# Reading the surface of YigI with a minibinder

Let's begin with a lysine. It sits at the end of a strand, just ahead of a loop carrying two arginines, on our target, the medium/long-chain acyl-CoA thioesterase YigI from Alphaproteobacteria.

Here is the target: MTPEKRAQIRDSFARQGLMATLGATLDDLEPGQATIAAPITDRSSQQHGFAHAGLVFAIGDSAAGYAAMTLTGPAAEVLTAEMKINLLRPSQGESLIAFGRVLKPGRRLIVVVSEVWALTGGDRVHVAQLQGTIVPV

And here is our starting minibinder, 85 residues long: GKEEILAIRDTQEPPEEVQKLAAEYGVELDAEIQYMEQGGEVMVLTFMGLDDNDNYAFLYIVLDEDGDFFAALEVNGEIVTKDLN

A model of the two together, with the target as the first chain:
Amino acid sequence: MTPEKRAQIRDSFARQGLMATLGATLDDLEPGQATIAAPITDRSSQQHGFAHAGLVFAIGDSAAGYAAMTLTGPAAEVLTAEMKINLLRPSQGESLIAFGRVLKPGRRLIVVVSEVWALTGGDRVHVAQLQGTIVPV
Amino acid sequence: GKEEILAIRDTQEPPEEVQKLAAEYGVELDAEIQYMEQGGEVMVLTFMGLDDNDNYAFLYIVLDEDGDFFAALEVNGEIVTKDLN
């Protein structure tokens, strides 16, 4: 991945108002992979104090999208075409971490997955799995 | 190819070589299948399962836009692929 592509992706992440609202950070970028973390706060929780599924989806989808973007040409950006989420366990903890990965790069459709974990101290729980397709634009 | 992935969807049974791949990683797959045709050109079957430690595992059978046909098993943060062509 070129320094220009890495900077493009970090600039894109910094301009996402939702990521700033959620307190999300882009923790890692490698070819075909992206890691996004976010705290679970009162503003992103549901009525029982677990992370709202919207927070889980937002970081899971974005991690998958940026994973795909690492494999695109210098000027290309990406949009999510379809993204399915399986909510596996209650999103209970201090923070969430999403690992986005490319399963198959394609010219028009990039096949991606993302796994989301809830973290409490040194423990982690697999709370969601996403699978979808990303379109270079 | 396309006939194969549609047959798997219809039987809801992963192929023997896919089941062997899952077993190598201690994964028992459910017969439950989630099928998506994405963008009219990508077909994905999803099997969910558990490993010996009750960690969730996911197996995807993919036919991509270029006709590449493969399985991808994700378990414990690792992805292992197997060509099905």
């Amino acid at each position: 991945m070129t320094p220009e592509k890495r900077a493009q992706i970090r600039d894109s992440f910094a301009r996402q108002g939702l990521m700033a609202t959620l307190g999300a950070t882009l923790d890692d970028l490698e070819p075909g992979q992206a890691t996004i973390a976010a705290p679970i706060t009162d503003r992103s929780s549901q009525q029982h104090g677990f992370a709202h599924a919207g927070l889980v989806f937002a970081i899971g989808d974005s991690a998958a999208g940026y994973a795909a973007m690492t494999l695109t040409g210098p000027a290309a950006e990406v949009l999510t075409a379809e993204m399915k989420i399986n909510l596996l366990r209650p999103s209970q903890g201090e923070s969430l971490i999403a690992f986005g990965r490319v399963l198959k790069p394609g010219r028009r459709l990039i096949v991606v997955v993302s796994e989301v974990w809830a973290l409490t101290g040194g423990d982690r729980v697999h709370v969601a799995q996403l699978q979808g397709t990303i379109v270079p634009v | 190819g396309k006939e194969e992935i549609l047959a798997i969807r219809d039987t809801q049974e992963p192929p023997e070589e896919v089941q062997k791949l899952a077993a190598e990683y201690g994964v028992e797959l459910d017969a439950e299948i989630q099928y998506m045709e994405q963008g009219g050109e990508v077909m994905v079957l999803t099997f969910m399962g558990l490993d010996d430690n009750d960690n969730y595992a996911f197996l995807y059978i993919v036919l991509d836009e270029d006709g590449d046909f493969f399985a991808a098993l994700e378990v414990n943060g690792e992805i292992v692929t197997k060509d099905l062509n």

That lysine is the target's K104, and the site around it consists mostly of strands, which the binder meets with strands and loops of its own. Structures and binding outcomes alike are a model's predictions, with nothing measured.

In each round we compare a variant with the parent sequence, meaning the best design so far. Replacements carry forward only when the variant scores above it.

## Round 1: F58M

We start with F58M, which scores below the parent sequence. On the binder's fourth strand, F58 rests against the target's L88 and Q129. Methionine reaches both, so the contacts alone don't explain the loss. Perhaps a flat, rigid ring fits better than a flexible chain.

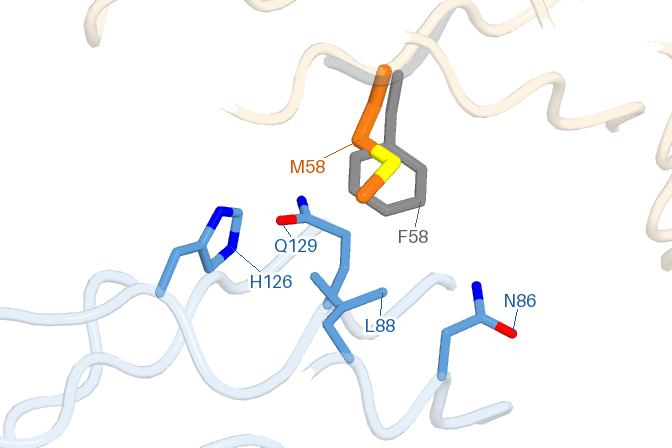
F58M, with the old side chain gray, the new one orange, and target residues N86, L88, H126 and Q129 blue. Here and below, any dashes link polar atoms that lie close in one sampled model; the text follows the consensus of the predictions, so the two can differ.

## Round 2: Q34L

Q34L is computed to be unfavorable. On the binder's second strand, Q34 hydrogen-bonds to the target's K84, whereas leucine can only lie against K84 and Q131. Elsewhere, binder D66 gains a salt bridge to target R107, and binder V44 loses touch with Q131. The added packing apparently fails to repay what is lost.

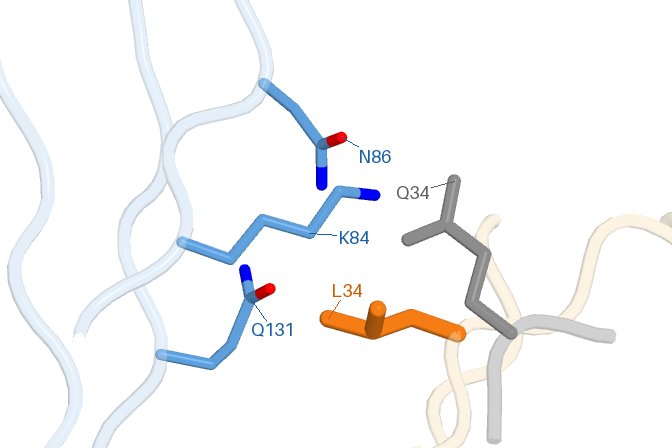
Q34L beside the target's K84, N86 and Q131.

## Round 3: F58L/E78Y

Together, F58L and E78Y score far below the parent sequence. Leucine removes the ring lying on the target's L88 and Q129, while binder E78, on the sixth strand, only grazes target R101 to begin with. The variant cannot be placed reliably, so we have no new contacts to read and cannot divide the blame.

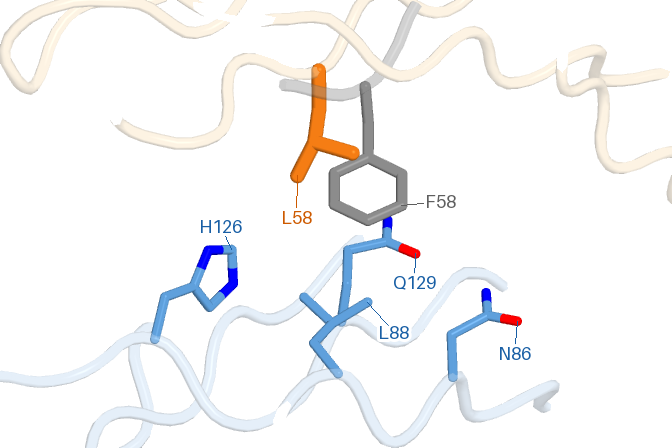
F58L among target residues N86, L88, H126 and Q129.

## Round 4: F58S/V62W

The pair F58S/V62W is computed to be strongly unfavorable, and its binding arrangement is uncertain. Both replacements fall on the fourth strand. Serine could leave the target's L88 uncovered, while tryptophan could crowd the spot where valine just reaches target V111. Either might be enough.

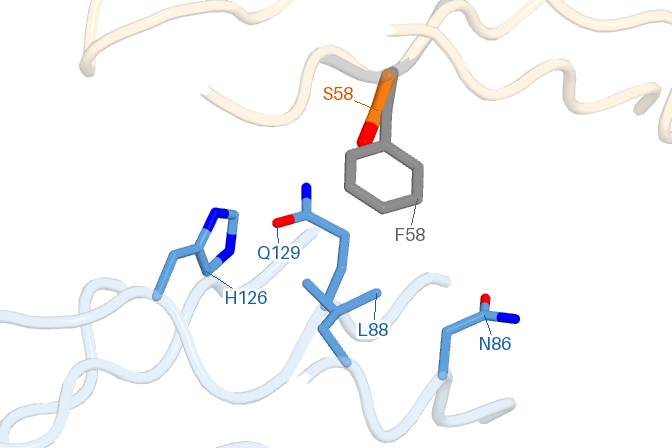
F58S, overlaid on the earlier design's pose, with target residues N86, L88, H126 and Q129.

## Round 5: V44T

V44T scores about level with the parent sequence, so valine stays. The two side chains have similar branched shapes, and both reach from the third strand to the target's Q131. Binder E41 also picks up contact with target L109. A hydroxyl seems tolerated here without adding much.

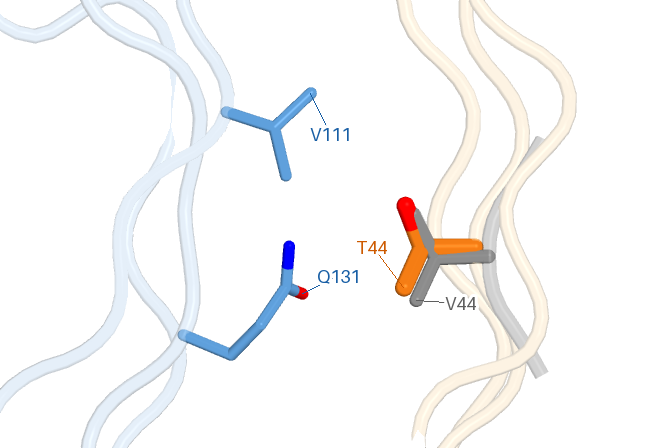
V44T next to the target's V111 and Q131.

## Round 6: Q38G/V62K

With Q38G/V62K, the design scores far below the parent sequence and has no dependable modelled fit. Glycine strips away a second-strand side chain that leans on the target's E82 and T133, and may loosen the strand. Lysine brings a charge toward the target's nonpolar V111. Both are plausible costs, but we can't separate them.

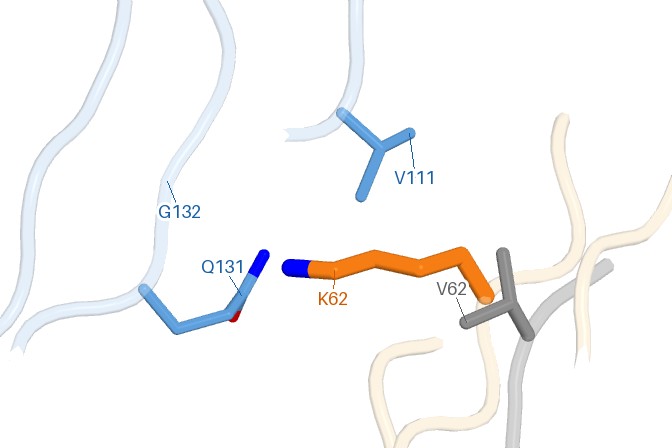
V62K, laid onto the earlier design's pose, near target residues V111, Q131 and G132.

## Round 7: V42Y/F70Q

Next comes V42Y/F70Q, computed to be highly unfavorable. In the parent sequence, third-strand V42 meets the target's L109, and fifth-strand F70 lies along its K104. With the variant's placement unresolved, we can only suggest that tyrosine is too bulky, or that glutamine covers the lysine's hydrocarbon stem poorly.

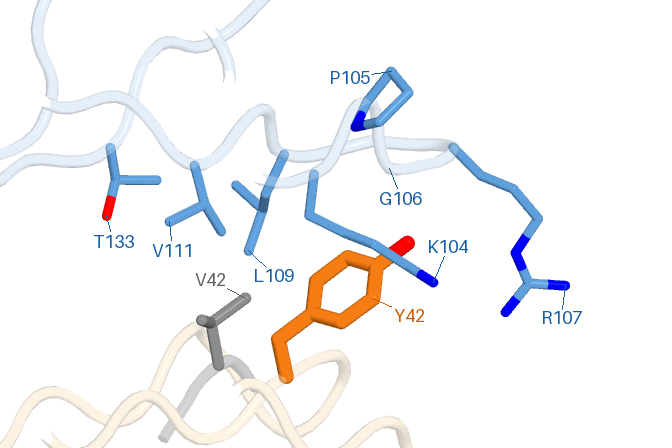
V42Y with nearby target residues, including K104, L109, V111 and T133.

## Round 8: E65K/A72I

E65K/A72I scores below the parent sequence by a wide margin, leaving no trustworthy complex. From a binder loop, E65 hydrogen-bonds to the backbone of the target's R107, R108 and L109. Lysine cannot accept such bonds and would bring positive charge toward two arginines. Isoleucine may also matter, adding bulk where fifth-strand A72 skims target L103.

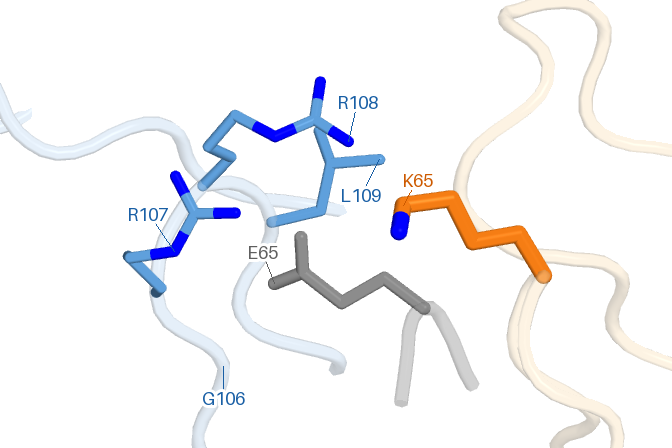
E65K, superimposed on the earlier design's pose, beside the target's G106, R107, R108 and L109.

## Round 9: D64K/D68E

D64K/D68E is computed to be very unfavorable. These aspartates, on the binder's fourth and fifth strands, both form salt bridges to our opening lysine, the target's K104. One replacement reverses a charge, and the other lengthens an acid. Repulsion is a reasonable guess, though the changes come together and the modelled complex is too uncertain to check.

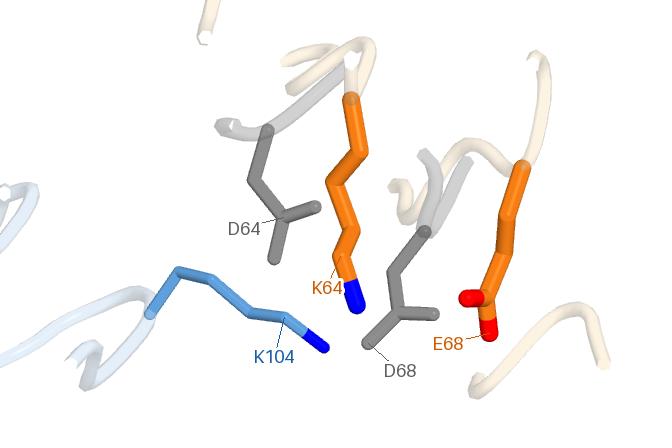
D64K and D68E around the target's K104.

## Round 10: D64Y

On its own, D64Y scores far below the parent sequence. Here a single replacement is enough to leave the binder without a reliable placement. Aspartate both touches the target's K104 and pairs with its charge, so the large, neutral tyrosine probably costs that pairing, fits badly, or both.

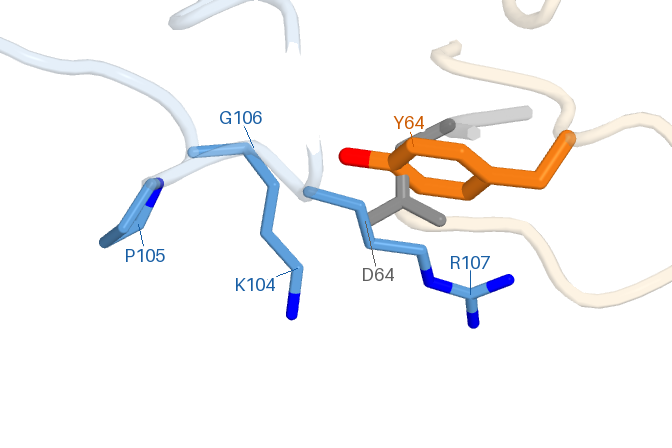
D64Y near target residues K104, P105, G106 and R107.

## Round 11: Q34N/D68Q

Q34N/D68Q is computed to be roughly neutral and is not kept. Binder N34 gives up the hydrogen bond to target K84, but still touches it and bonds to Q131. Binder Q68 holds target K104 by a hydrogen bond in place of a salt bridge.

Around them, the binder's I33 backbone bonds to K84, its V44 shifts from target Q131 to V111, its Y56 reaches target H126, and its F58 leaves target L88. These exchanges may simply balance.

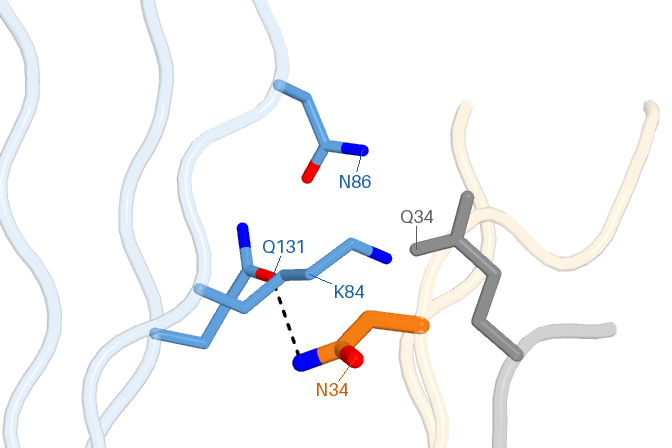
Q34N with the target's K84, N86 and Q131.

## Round 12: D64P/A72E

For D64P/A72E, the result is far below the parent sequence, with no convincing bound arrangement. Proline removes the salt bridge to target K104 and generally suits strands poorly, while glutamate puts a charge by the target's nonpolar L103. Losing D64 could suffice, as D64Y suggests, but this pair doesn't isolate it.

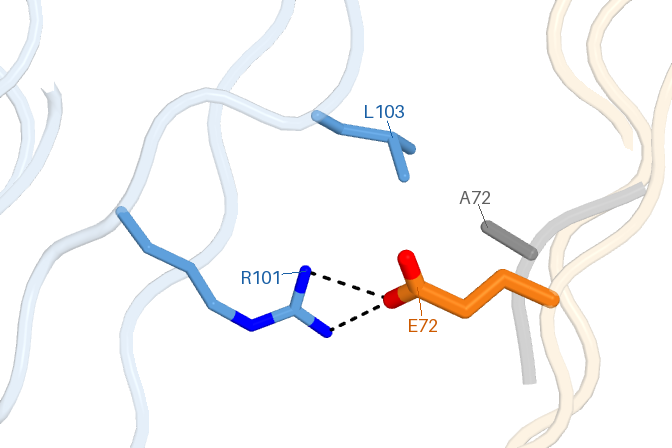
A72E beside target residues R101 and L103.

## Round 13: E37V/F58V

The combination E37V/F58V is computed to be strongly unfavorable, and its contacts can't be assigned. Second-strand E37 only brushes the target's E82, whereas F58 covers its L88 and Q129. Every variant lacking that ring has lost ground, which suggests its shape matters, although only F58M tests the position alone.

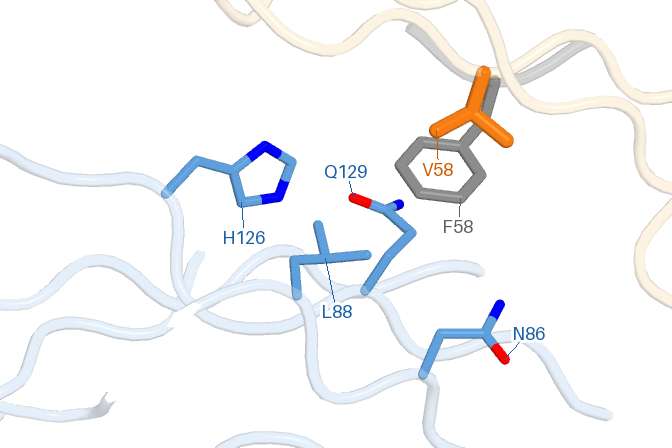
F58V facing the target's N86, L88, H126 and Q129.

## Round 14: Q38T

Q38T scores above the parent sequence and is carried forward. Glutamine simply rests on the target's E82 and T133. Threonine hydrogen-bonds to both, while nestling against target L109 and T133. Its short, branched side chain suits a strand and seems to put a hydroxyl at a useful distance.

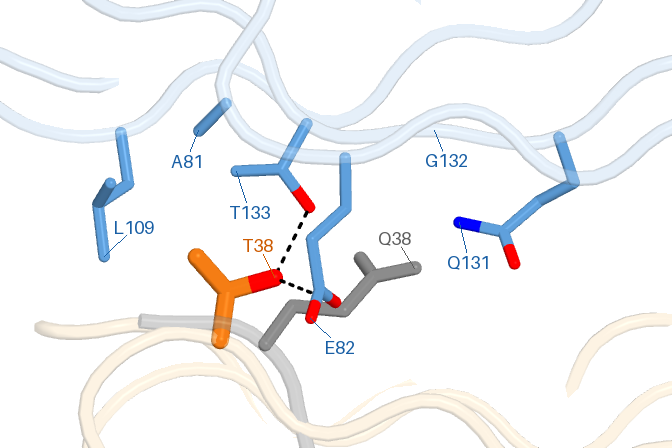
Q38T among target residues including E82, L109 and T133.

## Round 15: E74S

E74S is computed to be favorable, and it joins the parent sequence. On the fifth strand, E74 at this point forms a salt bridge to target R101 and a hydrogen bond to Q129, but sits close to the target's acidic E115. Serine gives up the bridge, keeps the Q129 bond and adds one to E115. Turning repulsion into a hydrogen bond plausibly outweighs the loss.

The binder's F58, E65 and D68 also gain packing against target N86, L109 and K104, respectively.

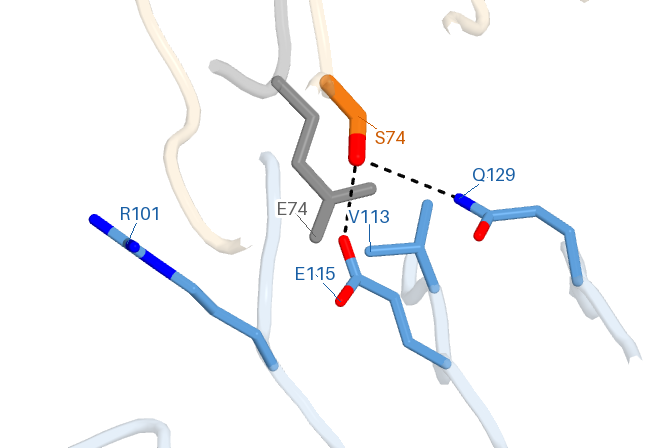
E74S with the target's R101, V113, E115 and Q129.

## Round 16: G39V/L50K

Adding G39V/L50K gives a design that scores above the parent sequence, so both stay. Neither old residue has a lasting target contact. On the second strand, V39 now lies against the target's E82, L109 and T133. On the third, K50 approaches target R89, a like charge.

Meanwhile, the binder's D54 backbone bonds to R89, its Y35 meets target K84, and its E37 comes close to E82, another like charge. Binder Q34 and M36 lose some packing. Valine's new contacts are an appealing explanation, but neither replacement is tested alone.

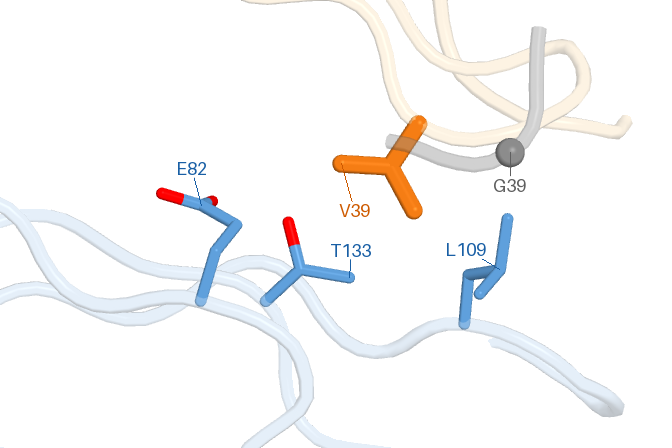
G39V beside target residues E82, L109 and T133.

## Round 17: V44D

V44D is computed to be unfavorable. Valine's contact with target Q131 disappears, and aspartate sits near the target's negative E82. Elsewhere, binder F70 gains target L103, while binder D66 loses its salt bridge to target R107. Since threonine was tolerated earlier, charge or loss of the branched shape seems a likelier cause than polarity alone.

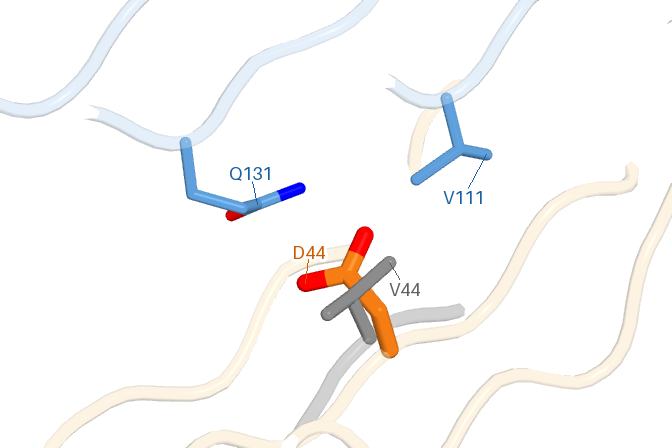
V44D near the target's V111 and Q131.

## Round 18: E37M/N76H

E37M/N76H scores far below the parent sequence, and the binder's position becomes uncertain. Methionine removes an acid pressed against target E82, which we might expect to help. N76, in a binder loop, has only glancing contact with the target's W117 and R124. These contacts don't explain so large a drop.

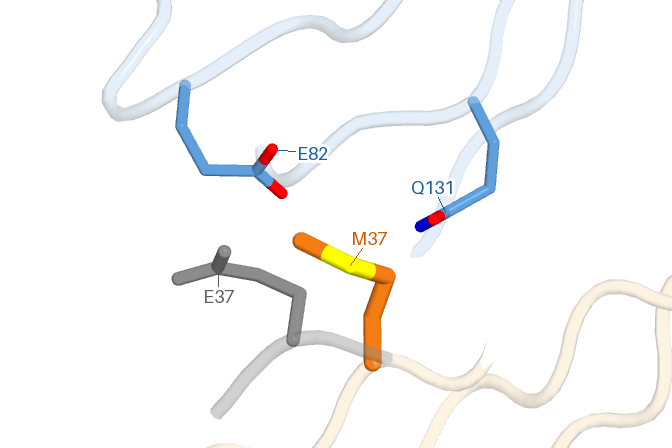
E37M, placed on the earlier design's pose, with target residues E82 and Q131.

## Round 19: Y35S/E37S

Y35S/E37S is computed to be favorable, and both second-strand replacements are kept. S35 still touches the target's K84, as tyrosine does. S37 removes the negative charge beside target E82 and only skims E82 and Q131. Relief of repulsion may contribute, but E37M/N76H also removes that charge, so side-chain size or the accompanying replacement probably matters too.

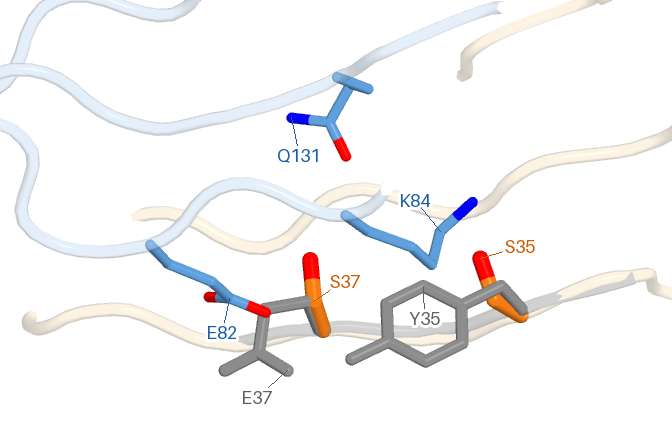
Y35S and E37S alongside the target's E82, K84 and Q131.

## The design with Y35S/E37S/Q38T/G39V/L50K/E74S

That gives us the best design of the series, which scores far above the start and has a confidently predicted interface.

Here is its sequence: GKEEILAIRDTQEPPEEVQKLAAEYGVELDAEIQSMSTVGEVMVLTFMGKDDNDNYAFLYIVLDEDGDFFAALSVNGEIVTKDLN

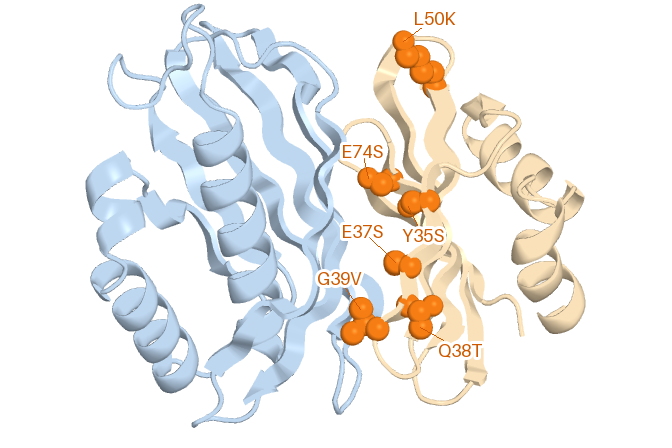
The whole final complex, with the target pale blue, the binder pale orange, and side chains that differ from the start as orange spheres.

So what does this target want? Around its K104 and the neighboring arginine loop, the predictions favor acids on the binder: D64 paired with K104, E65 bonded to the loop backbone, and E41 and D66 paired with R108 and R107. Of these, D64 has the most direct support.

Across the nonpolar patches, they favor keeping the binder's rings: F58 over target N86, L88 and Q129, and F70 over L103 and K104. Binder Y56 and Y60 also carry the modelled interface, though neither is varied. Compact binder residues at 42, 44, 62 and 72 fill in between them.

Near the target's acids, E82 and E115, the predictions favor small, neutral side chains. Binder S74 and T38 each help as single replacements, although T38 is no longer among the final model's main contacts. V39 and the serines at 35 and 37 have support only from paired replacements. At binder position 34, facing target K84, a hydrogen-bonding amide looks preferable to leucine.

For predicted binding, then, avoid giving up the binder's D64 or F58, be wary of bulk or charge at its compact positions, and keep its acids facing the target's lysine and arginines, away from E82 and E115.